Sequence variants of a minibinder against a Terrabacteria transcriptional regulator

The surface this minibinder covered on its target, a transcriptional regulator from the Terrabacteria group, consisted mainly of two helices and a loop. One helix presented aromatic and aliphatic side chains, the loop after it held an aspartate, and the other helix mixed leucines with basic residues. All structures and binding outcomes here were predicted by computer, not measured.

Target sequence: MIVIKLTKRQEEIIRLVKENQPITSEQLADKINVTRAALRPDLAILTMTGILEARPKVGYLYSKKGGNSIVYDLIREITVAEIKSKPTVVSEDTTVYDAIVQLFLNDAGTIFVTNNDYLVGAVSRKDFLKIALGNTDIHKVPVGIIMTRMPNIITITDEDPAFEAAKKIIEHEVDSLPVVEKEITEEGKEMFKITGKVSKTNITRLFVKIGAGK

Starting binder: GYEQAVREAVELIAILIKQLNAKGASLDMLDEFLEIQYNAVVAIVKEGERKGLTQKQVASMAKKRALELYDEFYEANKKEAPRKLAEWKRHHH

Every mutation was in the binder, and residues numbered 97 or higher belong to the target. Each candidate was built from and compared with the parent sequence, meaning the best design up to that point.

1. Val6 to Ile changed a residue in the binder's first helix that rested against target Val101, Phe104 and Leu105. Against the parent sequence, this candidate lost on predicted affinity and was dropped. Ile6 no longer reached Val101, while binder Val10 lost Tyr97 and Ile13 lost Phe104. The extra methyl group probably disturbed a close fit.

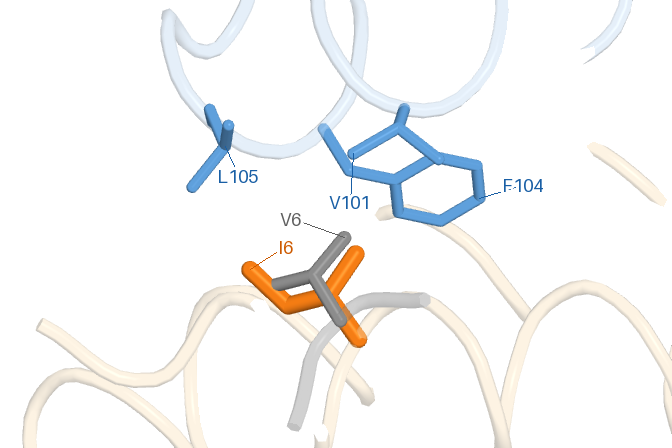
Val6 to Ile, with the old side chain in gray, the new one in orange, and target Val101, Phe104 and Leu105 in blue. Here and below, any dashes link polar atoms that lie close in one sampled model; the discussion ignores those that don't recur across predictions.

2. Arg7 to Asn came with Ile17 to Val. Arg7 had formed a salt bridge with target Asp98, made a backbone hydrogen bond to Tyr97 and leaned on Tyr97 and Val101, while Ile17 had touched Leu129 and Leu133. The candidate's computed affinity decreased sharply, and it was discarded. No reliable bound arrangement emerged. Shortening both side chains may have loosened the hold on both target helices, though their effects could not be separated.

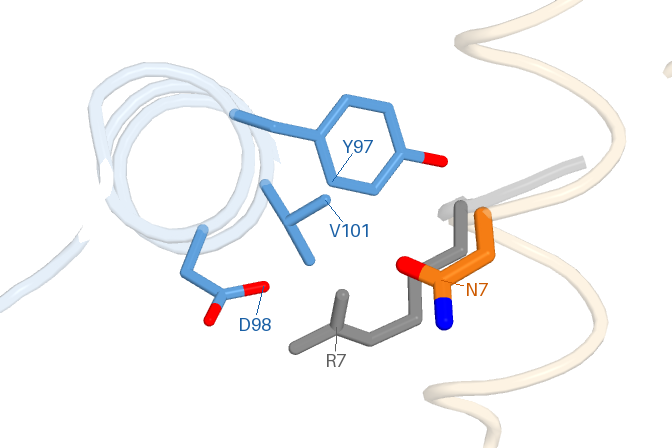
Arg7 to Asn, with target Tyr97, Asp98 and Val101.

3. Lys18 to Ala was paired with Glu35 to Asn, in the binder's second helix. Lys18 had only grazed target Ala132 and Gly134, and Glu35 had lain against Arg125. With these mutations, the binder was expected to bind far less avidly, so the parent sequence stayed. The complex could not be modelled with confidence, and the modest original contacts did not explain so large a loss.

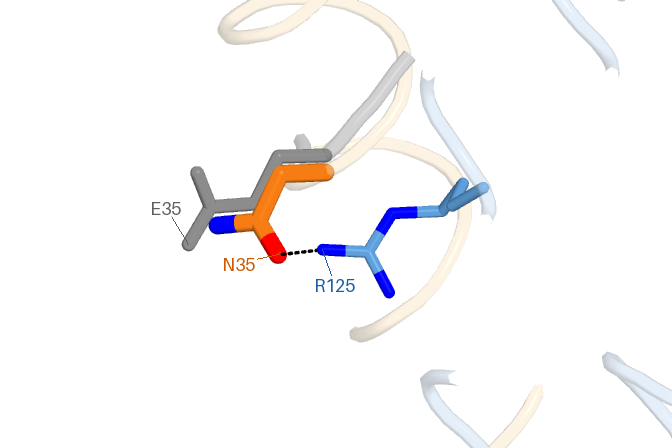
Glu35 to Asn, with target Arg125.

4. Lys51 to Phe altered a second-helix residue with no lasting target contact. Where this mutation was made, predicted affinity was preserved, and it was not carried forward. Phe51 found no steady partner either, presumably lying too far from the target for its ring to matter.

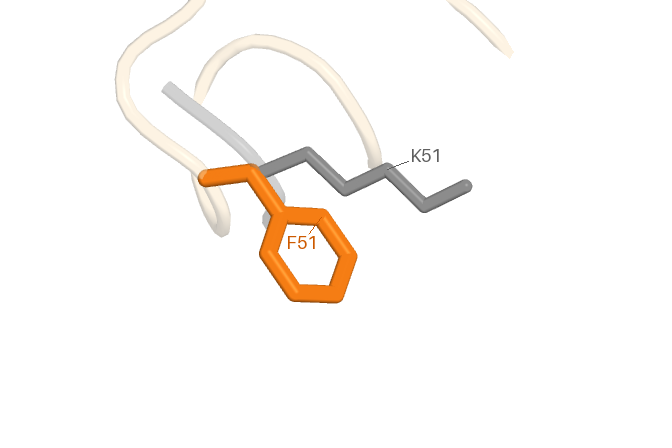
Lys51 to Phe, with no target residue near enough to draw.

5. Lys18 to Arg accompanied Leu30 to Lys. Lys18 had brushed target Ala132 and Gly134, while Leu30, in the second helix, had sat on Leu129 and Leu133. The candidate tied on modelled affinity with the parent sequence, which was retained. Arg18 skimmed Ala132 and Thr136, Lys30 kept both leucines, and binder Glu11 let go of Tyr97. Lysine's long hydrocarbon stem could plausibly stand in for leucine.

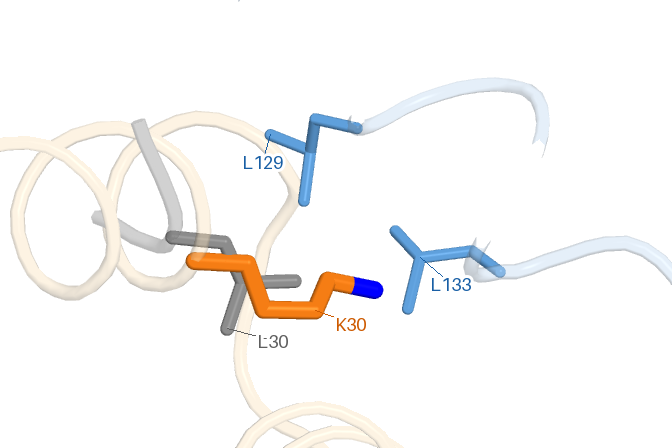
Leu30 to Lys, with target Leu129 and Leu133.

6. Leu30 to Glu was combined with Val41 to Ile, farther along the same helix. Leu30 had covered target Leu129 and Leu133, and Val41 had met Phe104. Predicted affinity for the target decreased, and both mutations were dropped. Ile41 still met Phe104, but Glu30 hardly reached the leucines, and packing was lost between binder Leu34 and Arg125 and between binder Glu11 and Tyr97. A carboxylate on a short stem likely suited the leucine patch poorly, although Ile41 may have contributed.

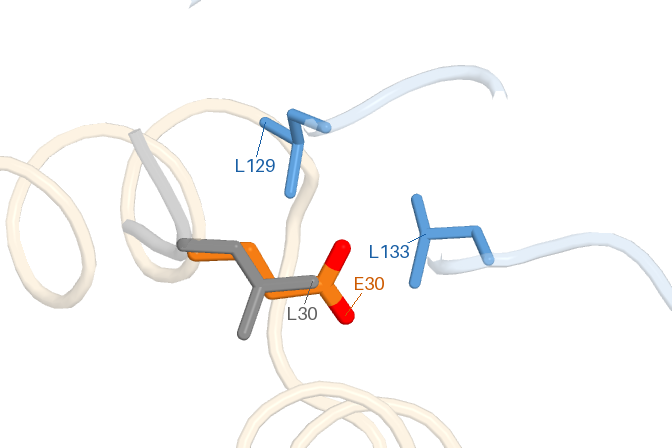
Leu30 to Glu, with target Leu129 and Leu133.

7. Ala14 to Leu enlarged a first-helix residue that had made no consistent target contact. With Leu14, the binder was predicted to bind more avidly, and this candidate became the parent sequence. Leu14 settled against target Tyr97, probably filling space that alanine left empty. Elsewhere in the binder, Val10 traded Tyr97 and Ile100 for Val101, Arg7 stopped packing against Tyr97, Glu11 gained a hydrogen bond to His139, and Leu27 reached Lys130.

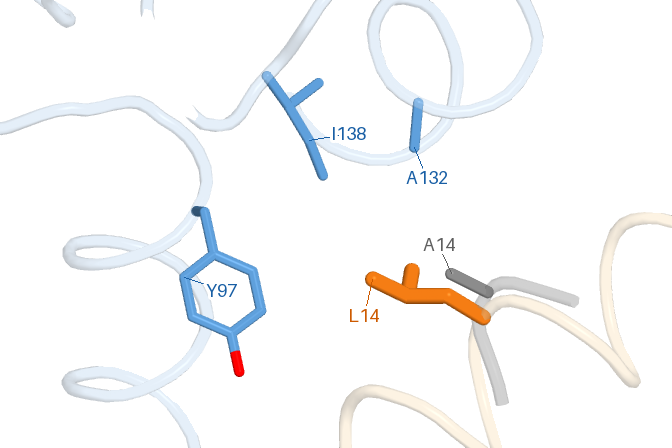
Ala14 to Leu, with target Tyr97, Ala132 and Ile138.

8. Leu27 to Asn and Leu34 to Gln made two second-helix positions polar. Leu27 had touched target Leu129 and Lys130, and Leu34 had touched Phe104 and Arg125. With both in place, computed affinity was preserved, and neither was kept. Asn27 disengaged, Gln34 only brushed Arg125 and Leu129, and binder Glu11 and Ile13 lost Tyr97 and Phe104, respectively. A salt bridge gained between binder Lys46 and Asp107 may have compensated, but the contacts did not fully explain the tie.

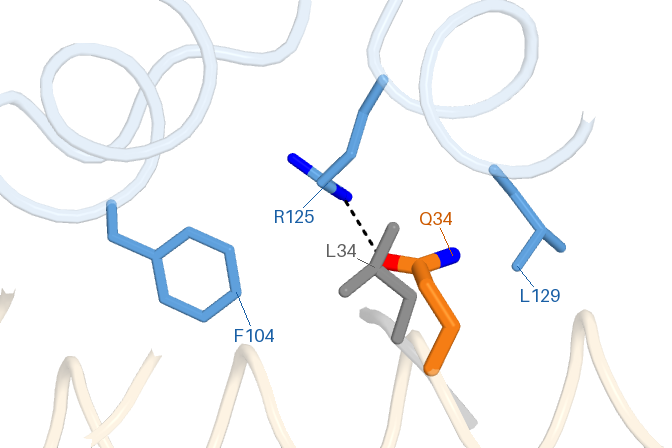
Leu34 to Gln, with target Phe104, Arg125 and Leu129.

9. Val6 to Gln came with Arg7 to Phe. Val6 had rested on target Phe104 and Leu105, while Arg7 had bonded with Tyr97 and Asp98 and touched Val101. Against the parent sequence, the candidate lost on predicted affinity and was set aside. Gln6 kept only Leu105, Phe7 kept only Val101, and binder Glu11 lost Tyr97 and His139. Either removing the salt bridge or placing an amide on a hydrophobic patch could have been responsible.

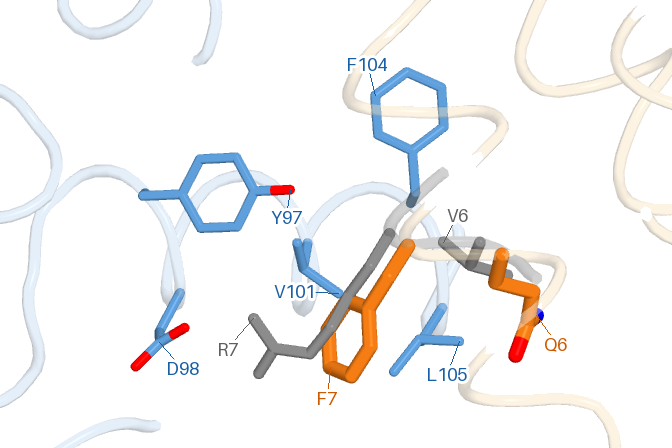
Val6 to Gln and Arg7 to Phe, with target Tyr97, Asp98, Val101, Phe104 and Leu105.

10. Asn21 to Ala, in the first helix, was paired with Glu35 to Leu. Asn21 had contacted target Leu133, and Glu35 had both packed and formed a salt bridge with Arg125. Modelled affinity was maintained, leaving the parent sequence unchanged. Ala21 scarcely reached Leu133, while Leu35 still lay along Arg125, suggesting that packing there could serve without the charge pair.

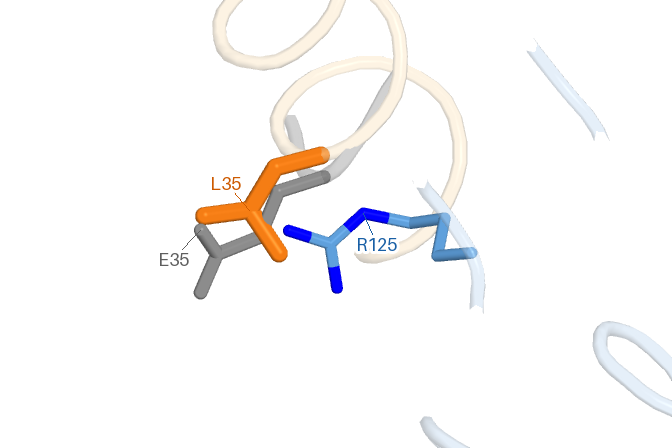
Glu35 to Leu, with target Arg125.

11. Glu11 to Asp accompanied Tyr38 to Trp. In the first helix, Glu11 had hydrogen bonded to target Tyr97 and His139. In the second, Tyr38 had nestled against Leu103, Phe104, Asp107 and Ala108, hydrogen bonding to those loop residues. With this pair, the binder was expected to bind more avidly, and both mutations entered the parent sequence. Asp11 held Tyr97 but not His139. Trp38 gave up the hydrogen bonds and Leu103, spreading across Phe104, Asp107, Ala108, Gly109 and Arg125. Broader coverage may have helped, but neither mutation was tested alone.

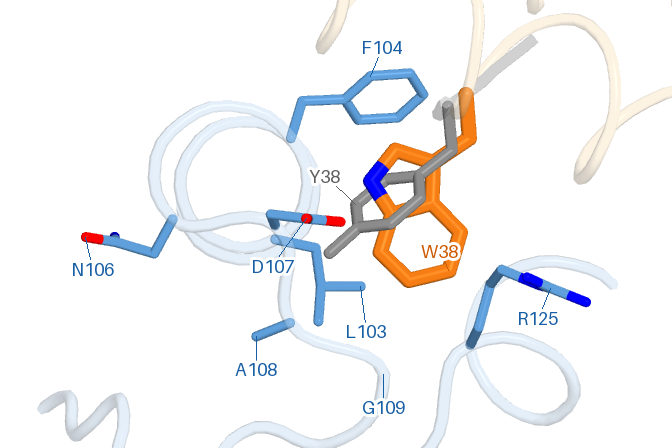
Tyr38 to Trp, with target residues including Phe104, Asp107, Ala108 and Arg125.

12. Ile13 to Phe was combined with Trp38 to Lys. Ile13, in the first helix, had touched target Phe104, while Trp38 had spanned Phe104, the loop and Arg125. Where these mutations were made, predicted affinity climbed, and both were carried forward. Phe13 bridged Phe104 and Leu129, and Lys38 lay along Leu103, Phe104 and Asp107, forming a salt bridge with the aspartate. Binder Val10 gained Ile100, Leu14 gained Ile138, and Asp31 replaced Glu35 in packing against Arg125. The new charge pair, the larger ring at position 13, or both could account for the gain.

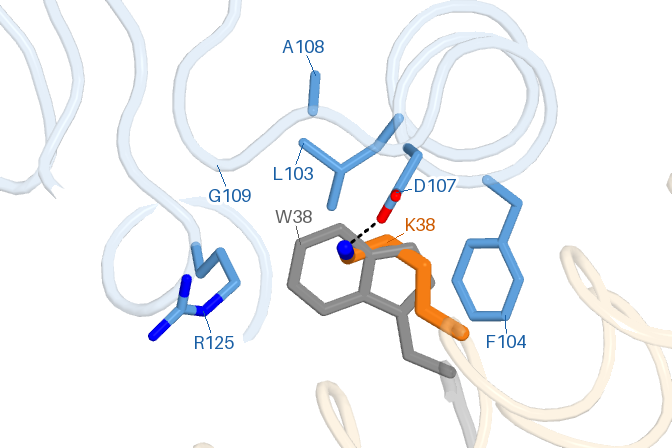
Trp38 to Lys, with target residues including Leu103, Phe104, Asp107 and Arg125.

13. Phe13 to Thr came with Asn21 to Gly. Phe13 had linked target Phe104 and Leu129, and Asn21 had met Leu133. The candidate tied with the parent sequence on computed affinity and was not adopted. Thr13 retained only Phe104, Gly21 grazed Leu133, and binder Val10 lost Ile100. New packing by binder Leu34 on Phe104, Glu35 on Arg125 and Lys38 on Ala108 perhaps offset those losses, so the ring appeared dispensable.

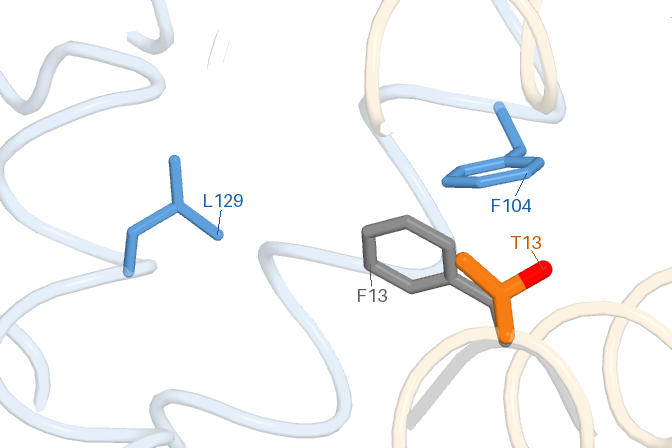
Phe13 to Thr, with target Phe104 and Leu129.

14. Leu27 to Ile and Asp28 to Asn changed neighbors in the second helix. Leu27 had contacted target Lys126, Leu129 and Lys130, and Asp28 had formed a salt bridge with Lys126. The candidate's predicted affinity was maintained, and the parent sequence stood. Ile27 kept Leu129 and Lys130, while Asn28 hydrogen bonded to Lys126, so these conservative replacements probably did much the same job.

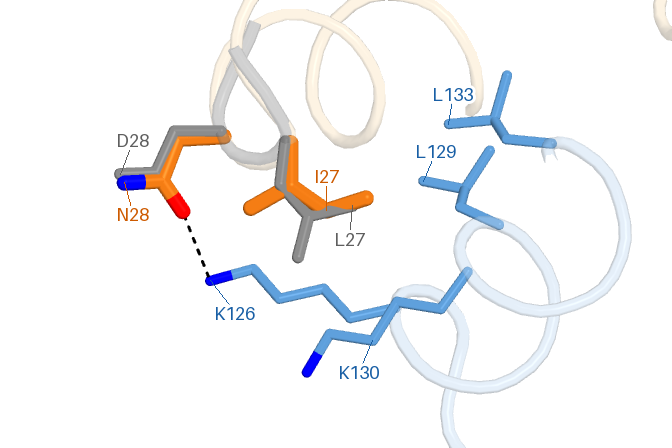
Leu27 to Ile and Asp28 to Asn, with target Lys126, Leu129, Lys130 and Leu133.

15. Asn21 to Glu put a charge on the residue beside target Leu133. With Glu21, the binder was expected to bind about as before, and the mutation was not kept. Glu21 still touched Leu133, consistent with a tolerant position at the edge of the interface.

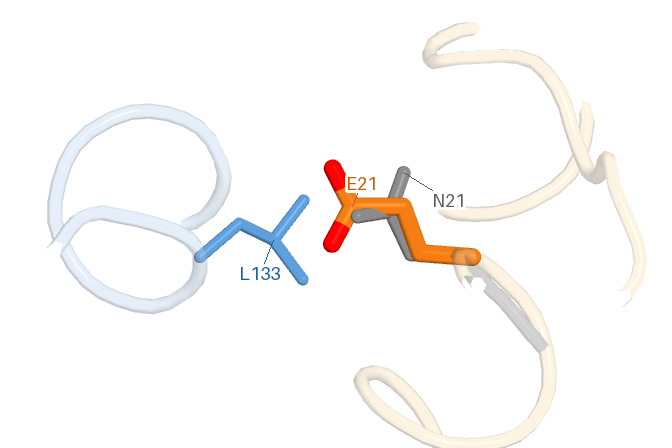
Asn21 to Glu, with target Leu133.

The best design overall was candidate 12, which differed from the start by Glu11 to Asp, Ile13 to Phe, Ala14 to Leu and Tyr38 to Lys. Its predicted binding was far better than the starting binder's, and its interface was modelled with confidence.

Final binder: GYEQAVREAVDLFLILIKQLNAKGASLDMLDEFLEIQKNAVVAIVKEGERKGLTQKQVASMAKKRALELYDEFYEANKKEAPRKLAEWKRHHH

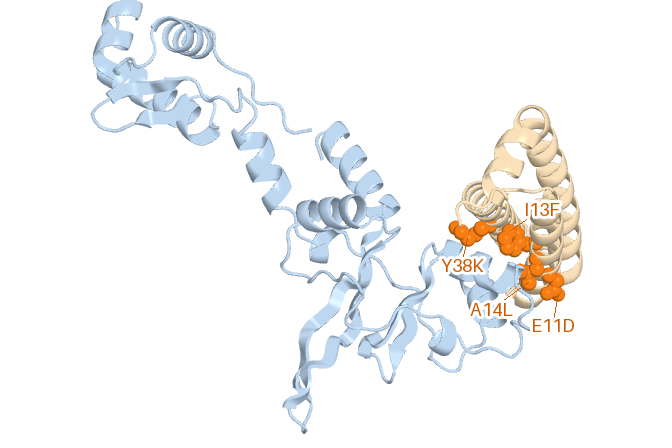
The final complex, with the target in pale blue, the binder in pale orange and side chains that differ from the start as orange spheres.

For this target, the predictions favored close hydrophobic packing over Tyr97, Val101, Phe104 and Leu105, supplied by compact valines at binder positions 6 and 10 and a leucine at 14. Leu14 was the only gain traced to a single mutation. They also favored long basic side chains at binder positions 7 and 38, facing target Asp98 and Asp107, though that evidence came from paired mutations. In the best design, binder Asp11 hydrogen bonded to Tyr97, Ile17 and Leu30 covered Leu129 and Leu133, and acidic residues faced Arg125 and Lys126.

Binder positions 13, 21, 27, 28, 34 and 51 tolerated substitution, as did position 30 with lysine and 35 with leucine. The predictions argued against larger side chains at position 6, replacing Arg7, and combining Glu30 with Ile41. Most of all, they disfavored shortening Arg7 together with Ile17, or Lys18 together with Glu35.